Fitting a minibinder to a DUF4417 protein

A tryptophan on one of the target's helices offers its broad ring to a binder, with valine and methionine nearby and loops completing the site. The target is a DUF4417 domain-containing protein from Actinomycetes, possibly just one domain of it.

The target sequence: MQLMHRTDALATGRELINQPTLDAAGDPAPAASRTPRRKPMTLTTTDTPARSAPQLGLGGTRSSHRWTSTPGNFDKLNCRALWPADNAWGIPLLPRATFEPARLVAYTDRHAARTAGPGSAVHFFLDDYRFEVVWSKPERGLSRCRSVGAALTPDFSLYRDMPLVMQCWQVYRSRWCGAWLHHHGVTVVPTISWSTPDSYPFAFAGIPAGSVVAVSTVGVWRDPVARELFVAGYAEMLHQLAPALVLVHGKPPTEQVQAGTPVRCYPSRWDGGDR

The starting binder, 72 residues long: SSLEQMLQRALERMERFMERLQERSSASSSSSSSSSSSSSPFTLEDRLKFLSMMGRVHFLQKKVRKEEEKKQ

Backbone model:
């Protein structure tokens, strides 16, 4: 019939809109950055480097690159966990996702997480620095995601001016966090991101065909370049992954772009062009 | 700067490594004998080497950021 039935579910998400920081001073929270960087945040506060755990990295021996013996740097690679992979880049393979959330709750919103109710999932359509801890100290991210019971994978940004290897690393980290959450009993839905067509060989890696997947359209429709790249990559996602359902944070693409693949939309605090 | 040059070289090395992995994966799947098995699994050694190179890139990127923050 109509998509209004699903829109009703999105309408009940007004709690997300009522967050006190609709943050005009703040940075936009793009799913994939359209403008390169905002001024880098200071490094110091919530992401205090781990200093206590010696990391037995790969093989436990010192490489010829002395930087690898600097305390704390190896623990940010999560070398202790290597998940199975089916692709050239070693990007972890996630189980086929079948979960359709009743609502999405931002990782940073503890109150909404506590009151979210059954069928909720944590989302990471936020500035990367707000959820870097899910990668750098994965036990912290696990606690909140486990209390909700389900999560999308982190939305590490693929900036177009970033070297492709670093974009590939962002995909690796997203899938790694997904595998970690799944290993610990959290229901996981992958977040899919891409940049230019040069990212397509790895951007869709680690996702079984027929999965439920999630994307964000925040910052996409108002920028002609972002719109073009989004539409092209969306078509490629449908071709490579044949998703059973696409969860959209924000305004959905046109029905032509959807090409008959089901879509479910969730409200975004940035939806409606405030930025 | 010297740190930025080191970062660039580390990135280029990783890109060449990824290209070699891609080529090896493609050559492996072009073998047409009975193996409709998809891409070859990459060895543990390949994965560990990739992670080691990424660690160097991450370390250098952090140092470049710290140098830029000092200039502000």
């Amino acid at each position: 019939m109509q998509l209004m039935h699903r829109t009703d579910a999105l309408a009940t998400g007004r709690e997300l809109i009522n967050q006190p920081t609709l943050d005009a001073a703040g940075d936009p929270a793009p799913a994939a950055s359209r403008t390169p960087r905002r001024k880098p945040m200071t490094l110091t506060t919530t992401d205090t480097p781990a200093r206590s755990a010696p990391q037995l990295g790969l093989g436990g021996t010192r490489s010829s690159h002395r930087w690898t013996s600097t305390p704390g740097n190896f623990d940010k690679l999560n070398c202790r966990a290597l998940w199975p992979a089916d692709n050239a880049w070693g990007i972890p393979l996630l189980p086929r996702a079948t979960f359709e959330p009743a609502r999405l709750v931002a990782y940073t919103d503890r109150h909404a997480a506590r009151t979210a109710g059954p069928g909720s999932a944590v989302h990471f359509f936020l500035d990367d620095y707000r959820f870097e801890v899910v990668w750098s100290k994965p036990e912290r991210g696990l606690s909140r995601c486990r209390s909700v019971g389900a999560a999308l994978t982190p939305d590490f940004s693929l900036y177009r001016d970033m070297p492709l290897v670093m974009q590939c690393w962002q995909v690796y980290r997203s899938r790694w966090c997904g595998a970690w959450l799944h290993h610990h009993g959290v229901t996981v839905v992958p977040t899919i991101s891409w940049s230019t067509p040069d990212s397509y060989p790895f951007a869709f890696a680690g996702i079984p065909a027929g999965s439920v997947v999630a994307v964000s359209t925040v910052g996409v429709w108002r920028d002609p370049v972002a719109r073009e790249l989004f539409v092209a990559g969306y078509a490629e996602m449908l071709h490579q992954l044949a998703p059973a359902l696409v969860l959209v944070h924000g305004k959905p693409p046109t029905e032509q772009v959807q090409a008959g693949t089901p879509v479910r939309c969730y409200p975004s605090r940035w939806d409606g062009g405030d930025r | 700067s010297s740190l930025e040059q080191m970062l660039q070289r580390a990135l280029e090395r990783m890109e060449r490594f990824m290209e070699r992995l891609q080529e090896r994966s493609s050559a492996s799947s072009s073998s047409s004998s009975s193996s409709s098995s998809s891409s070859s699994p990459f060895t543990l050694e390949d994965r560990l080497k990739f992670l080691s190179m990424m660690g160097r890139v991450h370390f250098l990127q952090k140092k470049v950021r710290k140098e830029e923050e000092k200039k502000q």

All structures and binding effects described here are predictions, and none of these binders has been made or tested.

The binder has two helices joined by a serine-rich loop. Its first helix lies against the target's Pro163, Val165, Met166, Cys168 and Trp89. Its second sets Phe50, Leu51 and Met54 against that helical tryptophan, Trp169. Every mutation is made in the binder, on the best version so far, called the working design.

What happens when L11Y puts an aromatic ring on the first helix? The design scores above the start. Leu11 rests against the target's Pro163 and Met166, and tyrosine keeps both while reaching Val165, plausibly covering more of this nonpolar patch. The binder also shifts, bringing its Met18, Phe42 and Phe50 against the target's Phe202, Asp86 and Val165, respectively. L11Y becomes part of the working design.

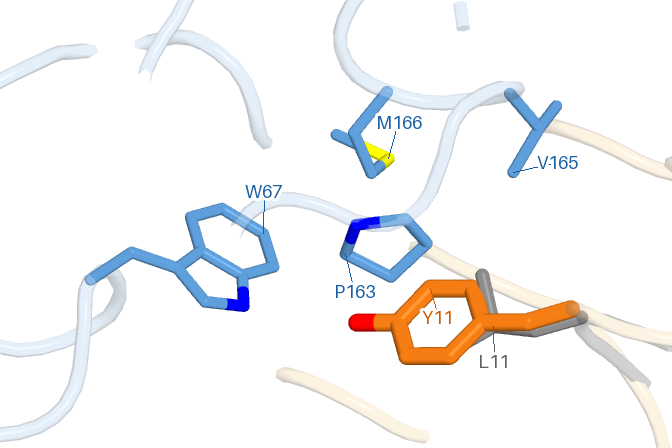
L11Y is shown near target Trp67, Pro163, Val165 and Met166, with the old side chain gray, the new one orange and target residues blue. Dashes in these pictures mark polar contacts in a single prediction; the description keeps to bonds found in a majority of the models.

How does M18L, a hydrophobic exchange in the same helix, fare? It scores far below the working design. Met18 fits among the target's Trp89, Val165, Cys168 and Phe202, whereas the leucine variant cannot be placed reliably. A slender, flexible chain may suit this space better than a branched one.

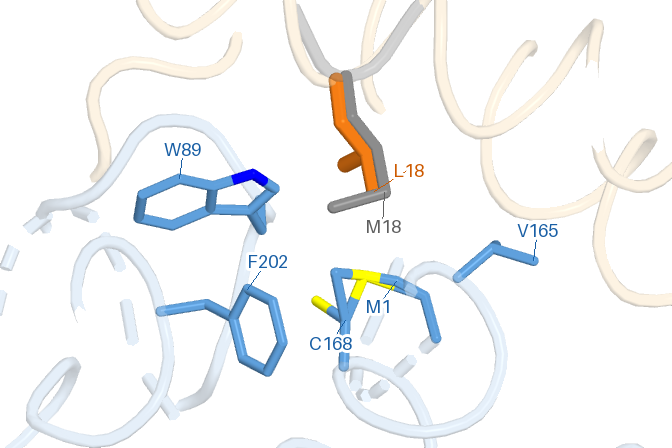
M18L is shown with target Trp89, Val165, Cys168 and Phe202.

What comes of S25F+S36D, in the first helix and the loop? The predicted effect is strongly negative. Ser25 only grazes the target's Ala88, and Ser36 has no lasting partner. With a bulky ring and a negative charge added together, no dependable complex emerges, and this pair alone cannot tell us which matters.

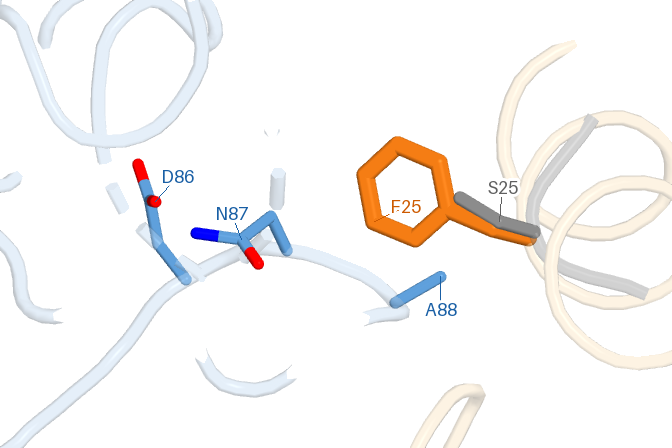
S25F appears beside target Asp86, Asn87 and Ala88.

Where does Q5R+E15N, which makes the first helix more positive, land? It is far inferior by the score. Gln5 makes no regular contact, but Glu15 hydrogen-bonds to the backbone of the target's Leu164. The variant's placement is uncertain. The shorter asparagine might miss that bond, though the arginine could also contribute.

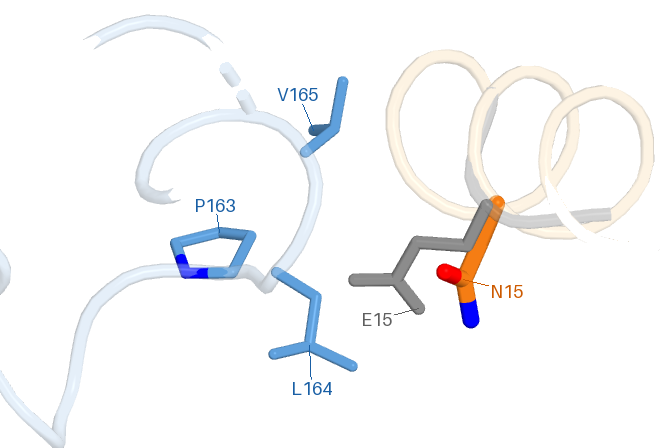
E15N is drawn with target Pro163, Leu164 and Val165.

What does S25F do by itself? It also scores far below the working design. Serine's light touch on the target's Ala88 is gone, and the ring finds no steady partner. The binder moves, separating its Phe42 from target Ala85 and its His58 from target Trp169. This mutation is enough for a large drop without S36D, perhaps because there is little room beside the target loop.

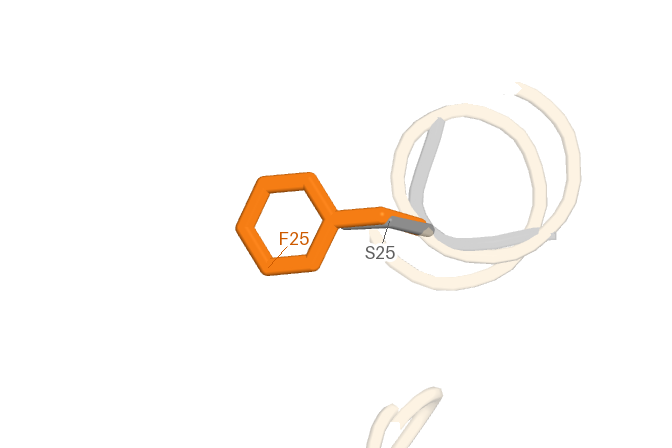
S25F is shown with no target residue close enough to draw.

How does the loop respond to S29K+S35G? The score is essentially unchanged, and the working design stays as it is. Neither position engages the target steadily, before or after. A shift takes the binder's Phe42 off the target's Ala85 and Asp86, which suggests those contacts count for little.

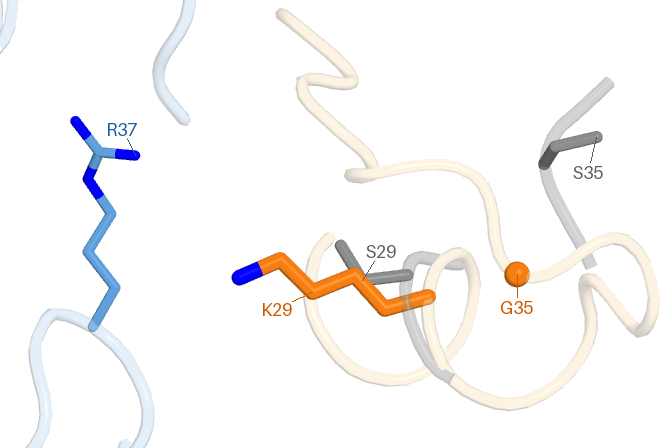
S29K+S35G appears with target Arg37.

What follows from R47N+H58R in the second helix? The predicted effect is large and negative. Arg47 leans on the target's Leu82 and hydrogen-bonds to its Trp83 backbone. His58 bonds to the target's Phe74 backbone and touches its Asp75, Lys76 and Trp169. The variant has no convincing fit. Asparagine may be too short, or arginine unwelcome beside the target's lysine, but the two effects cannot be separated.

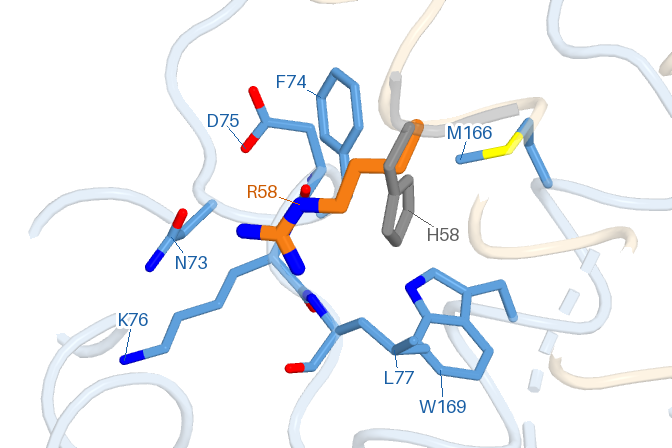
H58R is shown among target Phe74, Asp75, Lys76, Leu77 and Trp169.

What about Q22M, trading an amide for a thioether in the first helix? By the score, it is much inferior. Gln22 lies against the target's Trp89, and although methionine often suits aromatic rings, this variant finds no trustworthy position. Glutamine's polar tip may matter, but the contacts do not show why.

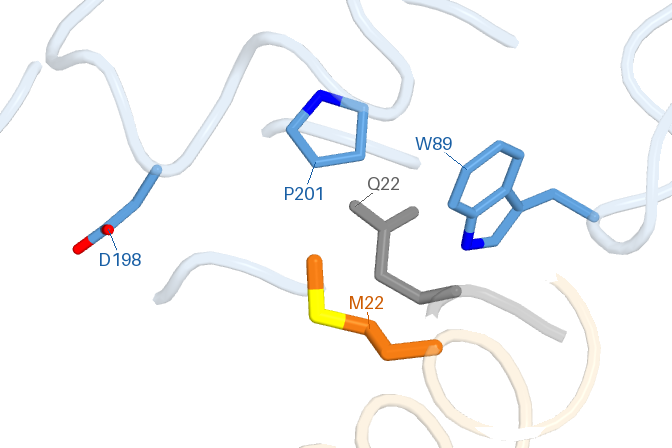
Q22M is drawn near target Trp89, Asp198 and Pro201.

How does E15L+L44R, one mutation in each helix, compare? It scores far below the working design. Leucine's side chain cannot make Glu15's hydrogen bond to target Leu164, and arginine adds charge where Leu44 brushes target Leu82. Either could explain why the complex is no longer well defined.

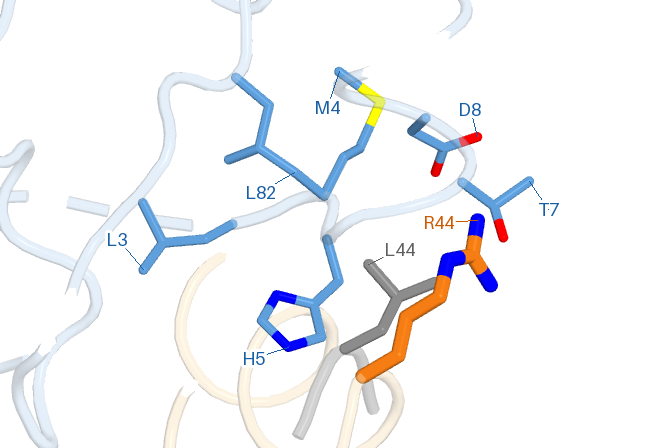
L44R appears with target Leu3, Met4, His5, Asp8 and Leu82.

What is the effect of S40G, late in the loop? The prediction is strongly negative. Ser40 has no consistent target contact, yet the glycine variant cannot be seated with confidence. The contacts offer no explanation, though extra backbone freedom near the second helix is one possibility.

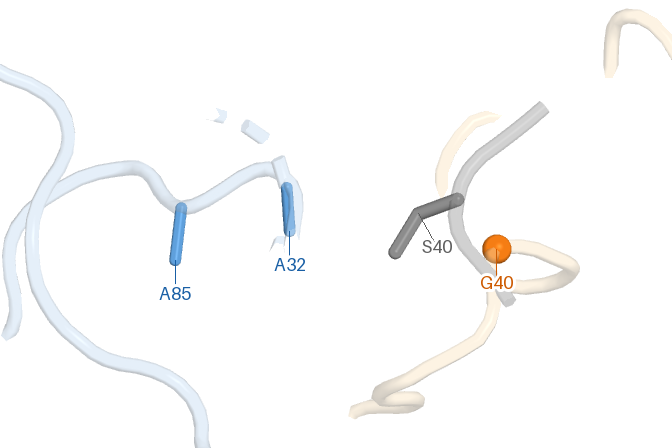
S40G is shown with target Ala32 and Ala85.

Where does L51D, in the second helix, leave the design? It is far inferior by the score. Leu51 presses against the target's Trp169, and with aspartate no clear binding arrangement appears. A short, charged side chain probably covers the ring poorly and is costly to remove from water.

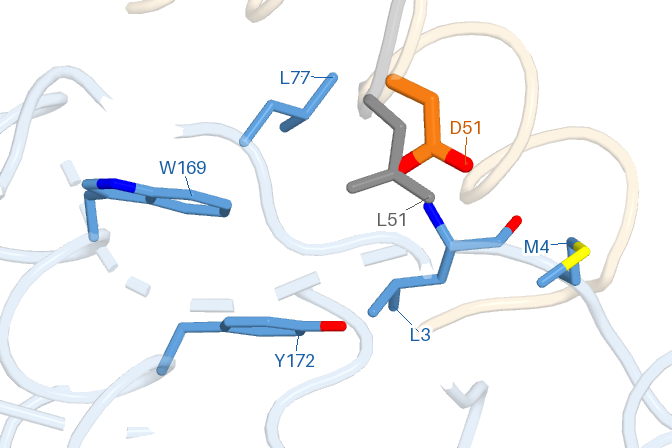
L51D is drawn beside target Leu77, Trp169 and Tyr172.

What happens when Y11R+R47D alters charge on both helices? The design scores far below the working one. Tyr11 covers the target's Pro163, Val165 and Met166, while Arg47 reaches target Leu82 and the Trp83 backbone. The variant's position is unresolved. Charge on the nonpolar patch and a short acid in place of the long arginine are both plausible causes.

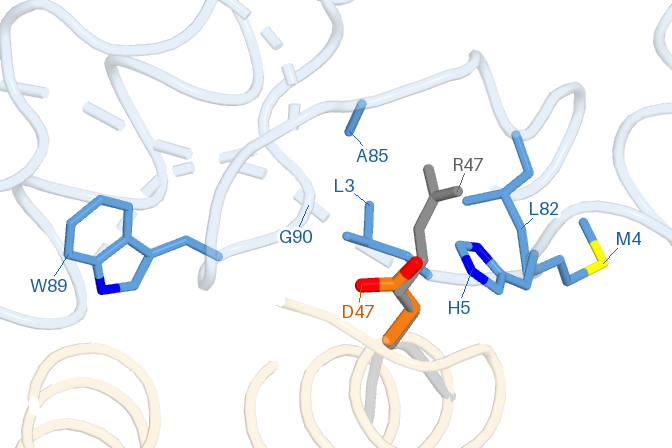
R47D appears near target Leu82, Ala85, Trp89 and Gly90.

How does Q61N, which shortens a second-helix side chain by one carbon, turn out? Its predicted effect is sharply negative. Gln61 skims the target's Trp67, Phe74 and Met166, while asparagine, on a shifted binder, skims target Thr68 and Asp75. Such faint contacts do not account for so large a drop.

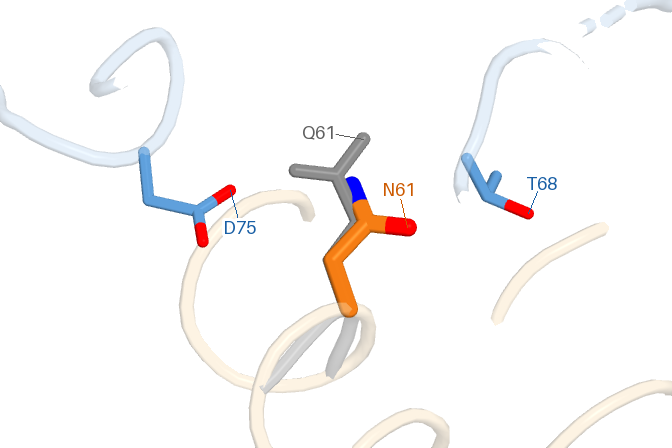
Q61N is shown with target Thr68 and Asp75.

What does L48W+R65G bring to the second helix? The result is much inferior by the score. Leu48 touches the target's Met4, and Arg65 forms a salt bridge with target Asp75. No reliable placement remains after the change. Glycine cannot make that bridge and tends to loosen helices, while tryptophan may crowd its neighbors, so either could be responsible.

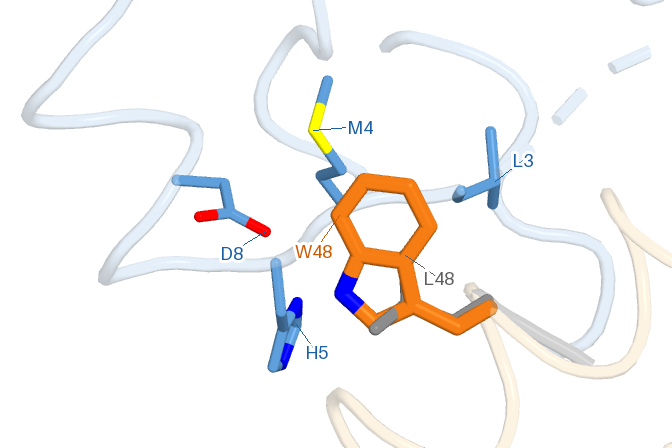
L48W is drawn with target Leu3, Met4, His5 and Asp8.

How does F42P+H58M, in the loop and second helix, fare? It scores above the working design, and both mutations are kept. Phe42 runs along the target from Ala85 to Ala88, whereas proline touches target Ala88 and Gly90 and may stiffen the binder's loop. Met58 gives up histidine's hydrogen bond to target Phe74 but rests against that residue, keeps target Asp75, Lys76 and Trp169, and adds Leu77. As the binder shifts, its Ser25 settles onto target Ala88 and its Phe50 leaves target Val165. A firmer loop, broader nonpolar packing or both could underlie the gain.

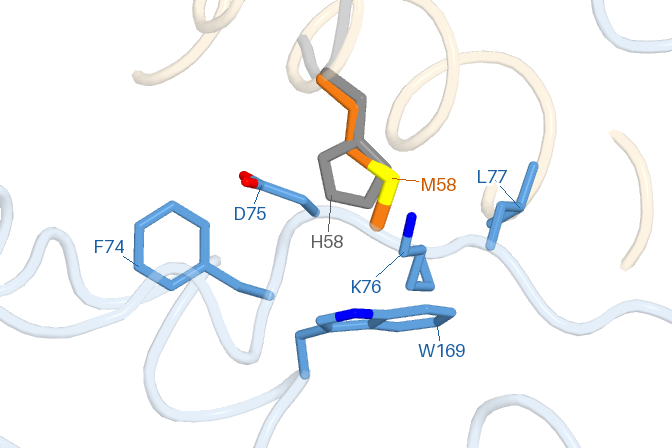
H58M appears among target Phe74, Asp75, Lys76, Leu77 and Trp169.

The best design overall is L11Y+F42P+H58M, which scores far above the start and has a confidently predicted interface.

Its sequence: SSLEQMLQRAYERMERFMERLQERSSASSSSSSSSSSSSSPPTLEDRLKFLSMMGRVMFLQKKVRKEEEKKQ

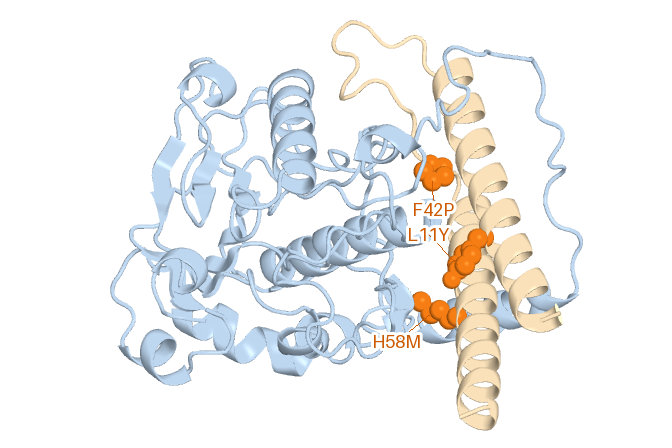
The whole final complex is shown with the target pale blue, the binder pale orange and the side chains of L11Y+F42P+H58M as orange spheres.

The predictions favor a binder that covers the target's nonpolar surface with both helices. On the first, that means tyrosine at position 11 over target Pro163 and Met166, Met14 on target Val165, and an unbranched methionine at 18 among target Trp89, Val165 and Cys168. On the second, hydrophobic Phe50, Leu51 and Met54 gather around target Trp169, joined by Met58, which is favored in combination with Pro42. Polar residues complete the modelled interface: Gln22 on target Trp89, Arg47 bonding to the target's Trp83 and Gly90 backbone, and Arg65 pairing with target Asp75.

The predictions argue against leucine at binder position 18, methionine at 22, a bulky ring at 25, glycine at 40, an acid at 51 and a shorter amide at 61. They also favor keeping the binder's Glu15, Arg47 and Arg65, although that evidence comes only from paired mutations.